# Antibody mutations at the interface with a Gemmiger EsaB/YukD protein

The target was an EsaB/YukD family protein from Gemmiger.

Target sequence: MILVEVSVPALGHSYDFELEETARVELLIREMVETICQKERLQAFEEGQPFSLYSPEGRARLDPQGTLARNGVRAGQQLLLL

Starting antibody Fv, with heavy (HC) and light (LC) chains each numbered sequentially: VH: EVKLVESGGGLVQPGGSRKLSCAASGFTFDDYFMAWVRQAPGKGPEWVAFIFPGGDDTYYADTVTGRFTISRENAKNTLYLEMSSLRSEDTAMYYCARYNVSGPYALVMDYWGQGTSVTVSS VL: DVVMTQTPLSLPVSLGDQASISCRSSQSLYLGAGYNYPHWYLQKPGQSPKLLIYKTSNRFSGVPDRFSGSGSGTDFTLKISRVEAEDLGVYFCSQGLRYKTTFGGGTKLEIK

The two are predicted to dock like this:
């Protein structure tokens, strides 16, 4: 489990998540979107496309088939969900 | 001062090709999502293409998919739009635009260039 | 896709008048918890669009407080409390939660 800050530009808000670094990124994205929607009492806010995680530090989208660890994500890092 | 300057427009025959450039200054270009937006005479703007700061991820409007390619050279602070198989409905003023994704602003195009005109005419 | 419909297409005013411009979306833009996403731009003659209002009601840097935005769901409004000559031009609303952005057709604010 690592702590990361996940910014959501569509909402203009950031969230702290404890994420399992060995879980697949695509699963983590789905769980974060569900959690954010529940917390904020939002309807689904996808526009017909899955969300991606983007690393500003790495200037790269995370591979959704990989893990956070394989993508080199470390505790305390900022990510964008967009 | 954020500044975006497009170039490379002009008159093109149907089926032709054109490459547009957008020179960026006054901000750290490498950190920003960028877009091309076009505006036909007398109409509202139409989003055309979107590119991530790293340059590897791109998205296109259905009206241009397969014909247009957005790219960037971060070392040169330059955004590009390669257009092929041009049609009369591609006639428009083409703008590059910067997305603001920081803090409370949401994903919104906060600064636009002055535009470069592309006219597709036989 | 979401269609943004603006009314009126043309709004003739005298300087100093209050002006009100409507934008209607084909789908609800309300996401709960008070988040609303339409933005407003002004395009002056011979210029590119400039951001005025983001997320329904927030003024962008340097925008005078005579501009205000409101609305929710499918109905959104831009108001100008006292029109000045520099406010003339075409106003566009837009929406997009992510990279796809759609714009209204525009409302021309012009002198009577």
């Amino acid at each position: 489990m690592i702590l990361v800050e996940v910014s959501v530009p569509a909402l203009g808000h950031s969230y702290d998540f404890e994420l399992e670094e060995t879980a697949r990124v695509e699963l983590l994205i789905r769980e974060m979107v569900e959690t954010i929607c529940q917390k904020e009492r939002l309807q689904a806010f996808e526009e017909g496309q899955p969300f991606s995680l983007y690393s500003p530090e790495g200037r790269a989208r995370l591979d959704p088939q990989g893990t956070l660890a394989r993508n080199g994500v470390r505790a305390g890092q900022q990510l964008l969900l967009l | 001062e954020v500044k975006l300057v497009e170039s490379g427009g002009g008159l093109v025959q149907p089926g032709g090709s054109r490459k547009l450039s957008c020179a960026a200054s006054g901000f750290t270009f490498d950190d920003y999502f960028m877009a091309w937006v076009r505006q036909a005479p007398g109409k509202g703007p139409e989003w055309v293409a979107f590119i991530f700061p790293g340059g590897d991820d791109t998205y296109y409007a259905d009206t241009v998919t397969g014909r247009f390619t957005i790219s960037r050279e971060n070392a040169k602070n330059t955004l590009y739009l390669e257009m092929s198989s041009l049609r009369s409905e591609d006639t428009a003023m083409y703008y590059c635009a910067r997305y603001n994704v920081s803090g409370p602003y949401a994903l919104v195009m906060d600064y636009w260039g002055q535009g470069t005109s592309v006219t597709v005419s036989s | 896709d979401v269609v943004m419909t603006q009314t009126p297409l043309s709004l003739p005013v005298s300087l100093g008048d209050q002006a009100s411009i409507s934008c209607r979306s084909s789908q609800s833009l309300y996401l709960g918890a008070g988040y609303n996403y339409p933005h407003w731009y002004l395009q002056k003659p011979g210029q590119s669009p400039k951001l005025l209002i983001y997320k329904t009601s927030n003024r962008f840097s340097g925008v005078p407080d005579r501009f205000s935005g409101s609305g929710s769901g499918t109905d959104f409004t831009l108001k100008i409390s006292r029109v000045e000559a520099e406010d003339l031009g075409v106003y566009f609303c837009s929406q997009g939660l992510r990279y796809k952005t759609t714009f209204g057709g525009g409302t021309k604010l012009e002198i009577k």

All structures and binding outcomes here were computed, not measured.

## The light-chain loops and their neighbors

LC p.Gly32Arg replaced a CDR-L1 glycine that grazed target Arg41 and Leu42. Predicted affinity held steady, and the starting design remained the incumbent. The arginine only brushed target Glu40 and Leu42, while a shift in pose traded contacts elsewhere.

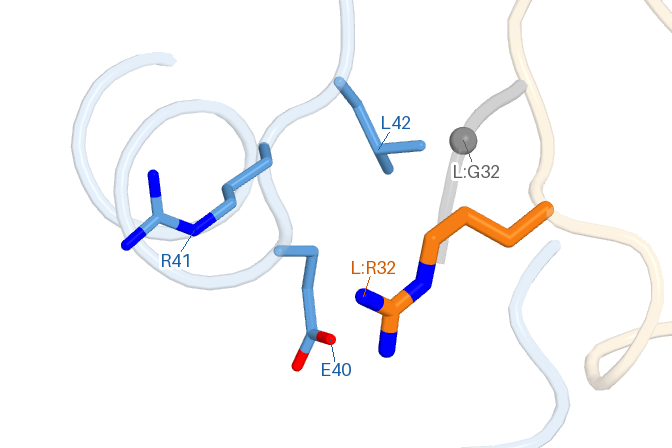
LC p.Gly32Arg near target Glu40, Arg41 and Leu42, with the old side chain gray, the new one orange and target residues blue. Only one of the repeated predictions is pictured each time, with dashes for its possible hydrogen bonds; the description keeps to bonds found in a majority of the models.

HC p.Ala106Val + LC p.Tyr37Phe changed a CDR-H3 alanine skimming target Pro9 and a CDR-L1 tyrosine resting on target Ala10 and Leu11. Predicted affinity rose, making this mutant the incumbent. Val106 made no lasting contact, but Phe37 added target Gly12, and HC Tyr105 reached target Ser14. Shedding a hydroxyl may have suited this nonpolar patch, though neither mutation was tested alone.

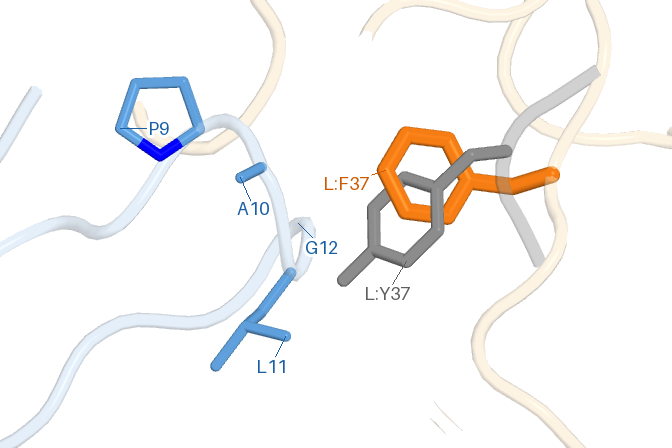
LC p.Tyr37Phe beside target Pro9 to Gly12, with the old binder superimposed on the new pose.

LC p.Leu31Gln altered a CDR-L1 leucine that lightly touched target Phe45. Predicted binding was comparable, so the incumbent stayed. The glutamine settled against target Gln43 instead, suggesting that this position tolerated polarity.

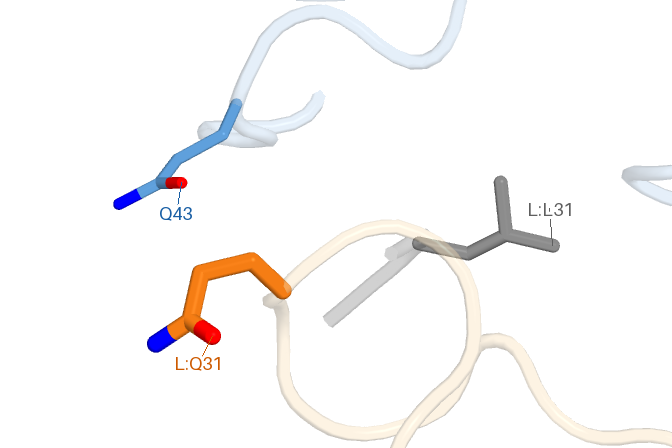
LC p.Leu31Gln beside target Gln43, with the old binder superimposed on the new pose.

LC p.Arg98Lys exchanged a CDR-L3 arginine that lay against target Phe51 and hydrogen-bonded to the backbone of target Gln49 and Pro50. The mutant was predicted to bind more weakly and was discarded. Lysine kept all those interactions, so local contacts did not explain the decline, although HC Tyr105 left target Ser14.

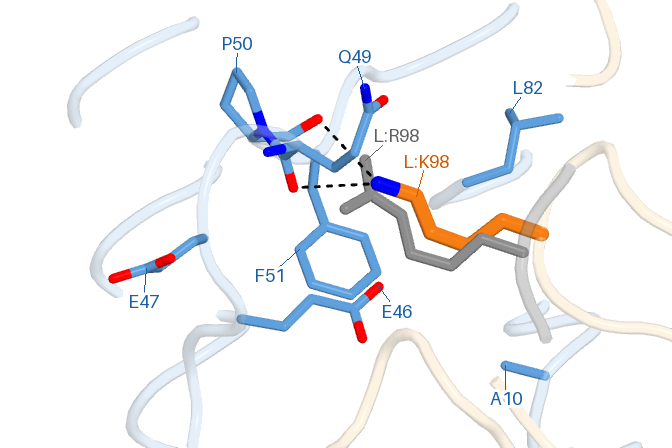
LC p.Arg98Lys near target Gln49, Pro50 and Phe51.

## The CDR-H1 and CDR-H2 face

HC p.Thr28Tyr + p.Tyr59Leu replaced a CDR-H1 threonine grazing target Arg59 and a CDR-H2 tyrosine packed against target Gln49. Predicted affinity fell sharply, and the pair was dropped. No reliable pose emerged, leaving added bulk at 28 and the lost ring at 59 equally possible causes.

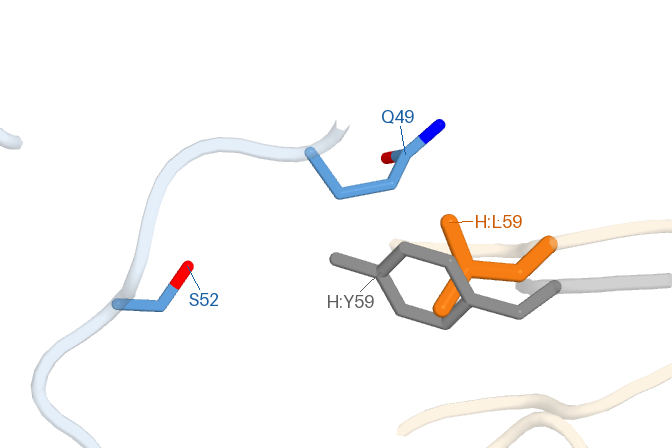
HC p.Tyr59Leu near target Gln49 and Ser52.

HC p.Phe33Leu + LC p.Phe37Tyr changed the CDR-H1 ring covering target Tyr54, Leu80 and Leu82, and the ring on target Ala10 to Gly12. This mutant was predicted to bind far more weakly and was rejected. Its placement was uncertain. Because the starting design had accommodated Tyr37, suspicion fell on leucine covering the hydrophobic strand surface poorly, but that mutation was not isolated.

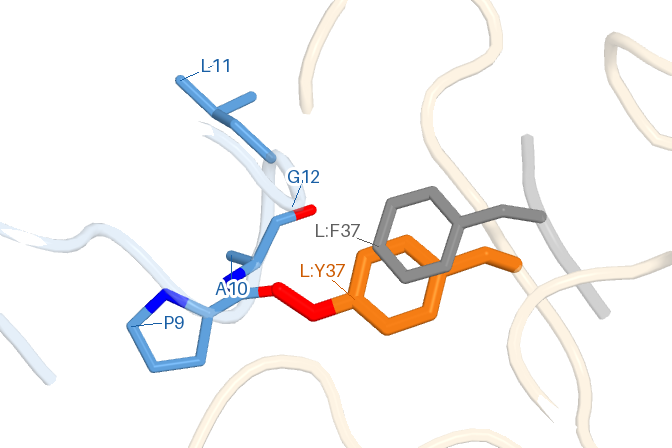
LC p.Phe37Tyr near target Pro9 to Gly12.

## CDR-H3 and the surface around target Pro9

HC p.Val101Tyr + p.Pro104Asp replaced two CDR-H3 residues with no stable target contact. The mutant was predicted to bind more tightly and became the incumbent. Tyr101 packed against target Ser7 and Leu80 and hydrogen-bonded to Ser7, whereas Asp104 merely brushed target Gly12. Tyrosine's longer reach and hydroxyl plausibly suited this mixed surface, though aspartate may also have contributed.

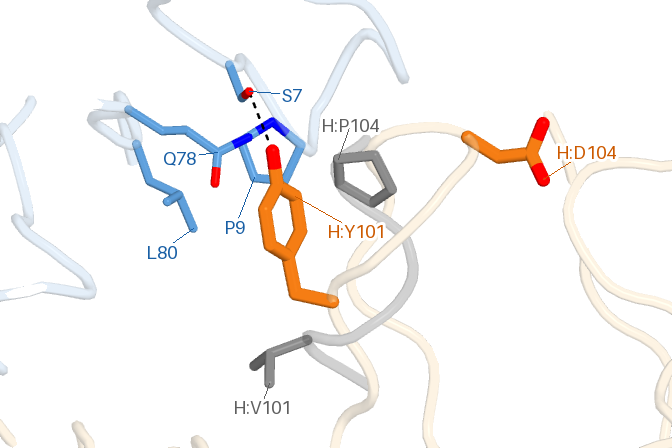
HC p.Val101Tyr + p.Pro104Asp near target Ser7, Pro9, Gln78 and Leu80.

HC p.Leu107Glu + LC p.Phe37Arg put charges in place of a CDR-H3 leucine on target Pro9 and the ring on target Ala10 to Gly12. Predicted affinity fell steeply, and the incumbent stood. No dependable pose was found. Burying a charge costs it its water, which this nonpolar patch probably could not repay.

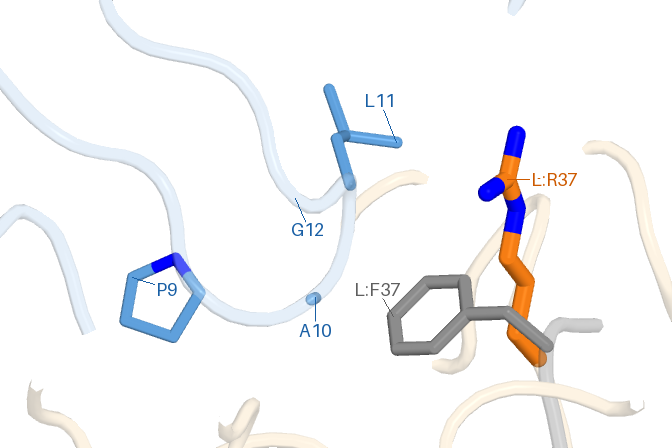
LC p.Phe37Arg near target Pro9 to Gly12.

HC p.Leu107Gly + LC p.Tyr30Lys removed that same leucine and a CDR-L1 tyrosine leaning on target Phe45. Much weaker binding was predicted, so neither was kept. Both new residues lacked steady contacts, and HC Tyr105 lost target Gly12 to Ser14. HC Val106 took over Pro9, but apparently could not offset the lost packing.

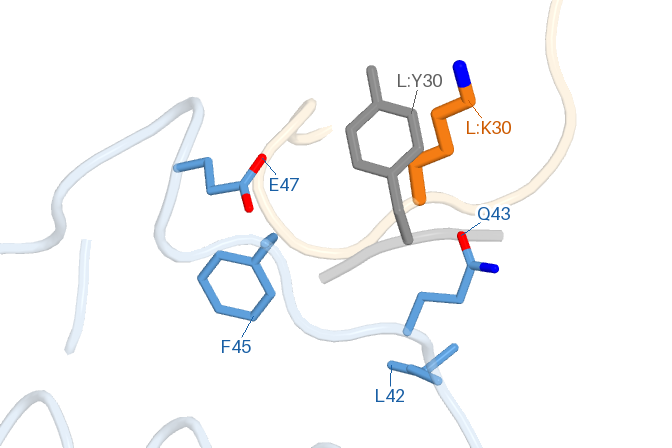
LC p.Tyr30Lys near target Leu42, Gln43, Phe45 and Glu47.

## CDR-L3 and the target's Gln49 loop

HC p.Tyr101Glu + LC p.Arg98Tyr replaced the tyrosine on target Ser7 and Leu80 and the arginine, which now bonded to the backbone of target Leu82 as well as the Gln49 loop. Predicted affinity fell heavily, and the mutant was set aside. Glu101 made no persistent contact, and Tyr98 held only Leu82, by packing and a backbone hydrogen bond. Either loss could have mattered.

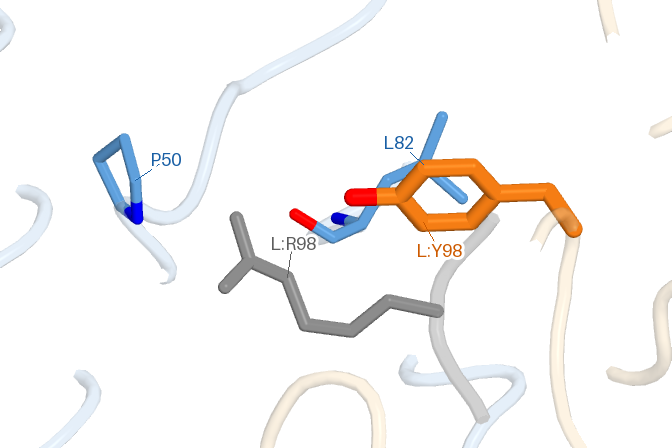
LC p.Arg98Tyr near target Pro50 and Leu82, with the old binder superimposed on the new pose.

HC p.Gly54Pro + LC p.Arg98Asn changed that arginine and a CDR-H2 glycine grazing target Arg59. Predicted affinity was essentially unchanged, and the incumbent remained. Asn98 gave up the hydrogen bonds and simply rested on target Leu82, while HC Pro54 packed against target Tyr54. The proline may have compensated, or those bonds may have been dispensable.

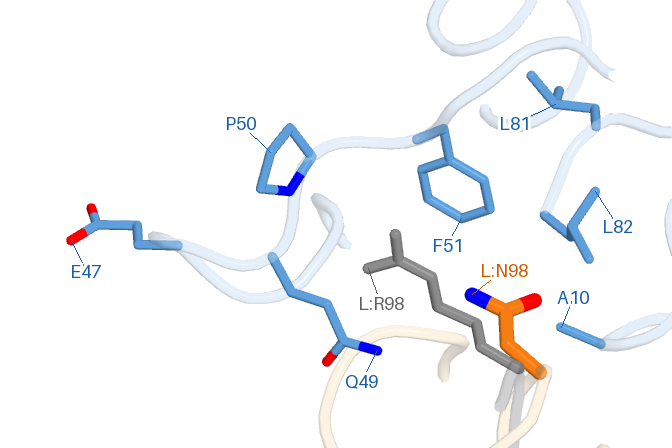
LC p.Arg98Asn near target Gln49, Pro50, Phe51 and Leu82.

HC p.Gly54Val + LC p.Arg98Tyr altered the same two residues, by target Arg59 and the Gln49 loop respectively. The mutant was predicted to bind much more weakly and was not retained. Val54 lay against target Arg59 and Tyr98 against target Leu82. Both Tyr98 mutants had fared badly, hinting that a bulky ring fitted poorly there, although each carried a second mutation.

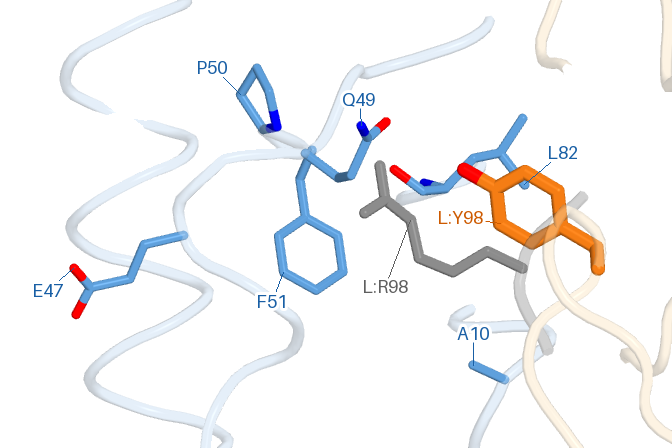
LC p.Arg98Tyr near target Gln49, Pro50, Phe51 and Leu82.

## The interface rim and CDR-L2

LC p.Phe60Ala trimmed a CDR-L2 residue with no steady hold on the target. Predicted affinity stayed level, leaving the incumbent in place. Alanine made no contact either, consistent with a position outside the interface.

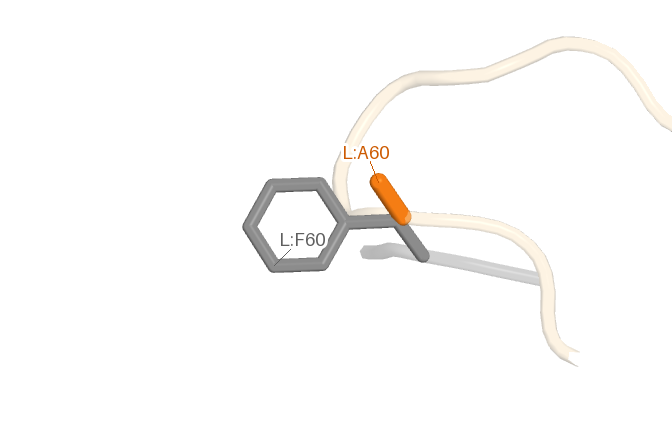
LC p.Phe60Ala, with no target residue close enough to draw.

HC p.Gly103Leu replaced a CDR-H3 glycine that also lacked stable contacts. Predicted affinity rose, and this mutant took over as incumbent. The leucine did not engage the target, though LC Tyr30 gained target Glu47. Contacts offered no direct explanation, but replacing a flexible glycine may have steadied the loop.

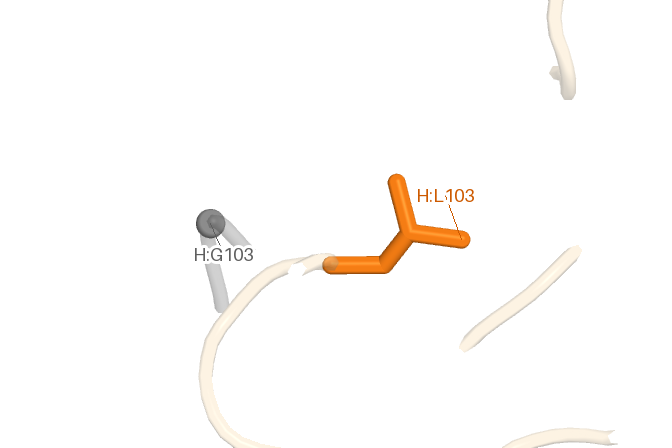
HC p.Gly103Leu, with no target residue close enough to draw.

LC p.Tyr35Phe + p.Lys55Gln changed two hydrogen-bonding residues. Tyr35 in CDR-L1 bonded to target Glu40 and packed on target Leu11 and Leu42, while Lys55 in CDR-L2 lay against target Gly12 and bonded to its backbone. Predicted affinity fell, and the incumbent was kept. Phe35 preserved the packing, but Gln55 only skimmed target Leu11 and Gly12. Both bonds vanished and LC Phe37 lost target Ala10 and Gly12, suggesting that polar anchors helped seat these loops.

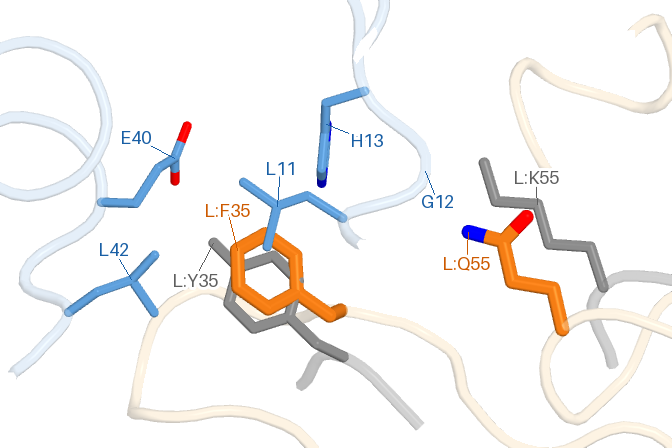
LC p.Tyr35Phe + p.Lys55Gln near target Leu11, Gly12, His13, Glu40 and Leu42.

## The assembled interface

The best design carried HC p.Val101Tyr + p.Gly103Leu + p.Pro104Asp + p.Ala106Val and LC p.Tyr37Phe. It had a confidently modelled interface and was predicted to bind far more tightly than the starting antibody.

Final sequence: VH: EVKLVESGGGLVQPGGSRKLSCAASGFTFDDYFMAWVRQAPGKGPEWVAFIFPGGDDTYYADTVTGRFTISRENAKNTLYLEMSSLRSEDTAMYYCARYNYSLDYVLVMDYWGQGTSVTVSS VL: DVVMTQTPLSLPVSLGDQASISCRSSQSLYLGAGYNFPHWYLQKPGQSPKLLIYKTSNRFSGVPDRFSGSGSGTDFTLKISRVEAEDLGVYFCSQGLRYKTTFGGGTKLEIK

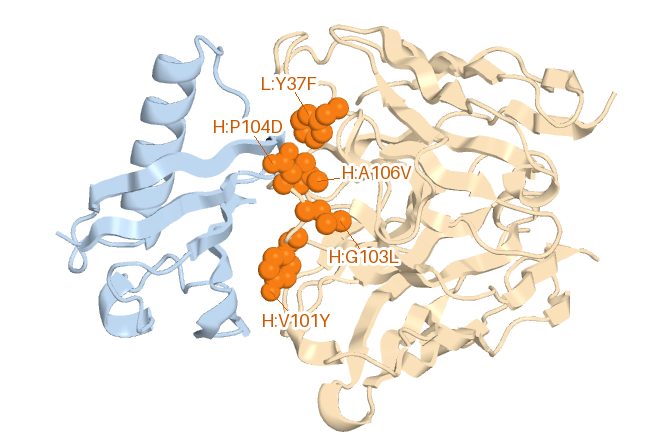
The final complex, with the target pale blue, the binder pale orange and side chains differing from the start as orange spheres.

## What the target wants

The predictions favored hydrophobic cover on two target surfaces. Aromatic HC Phe33, Phe52 and Tyr101 lay over the patch formed by target Tyr54, Pro56, Leu80 and Leu82. HC Leu107, HC Tyr105 and LC Phe37 covered target Pro9 to Ser14. Further rings, LC Tyr30 and HC Tyr59, met target Phe45 and Gln49, and the best design had leucine rather than glycine at HC 103.

Around this packing, the predictions favored hydrogen-bond donors: LC Tyr35 for target Glu40, LC Lys55 for the target Gly12 backbone, and LC Arg98 for the Gln49 loop, although asparagine was tolerated there alongside HC Pro54. HC Asp31 and Asp57 formed salt bridges with target Arg59 and Arg61, but were never varied.

The predictions disfavored lysine or tyrosine at LC 98, loss of the rings at HC 33 or 59, glycine at HC 107, and charges at HC 101, HC 107, LC 30 or LC 37. Except for Lys98, these warnings came from paired mutations, so they applied most firmly to the combinations tested.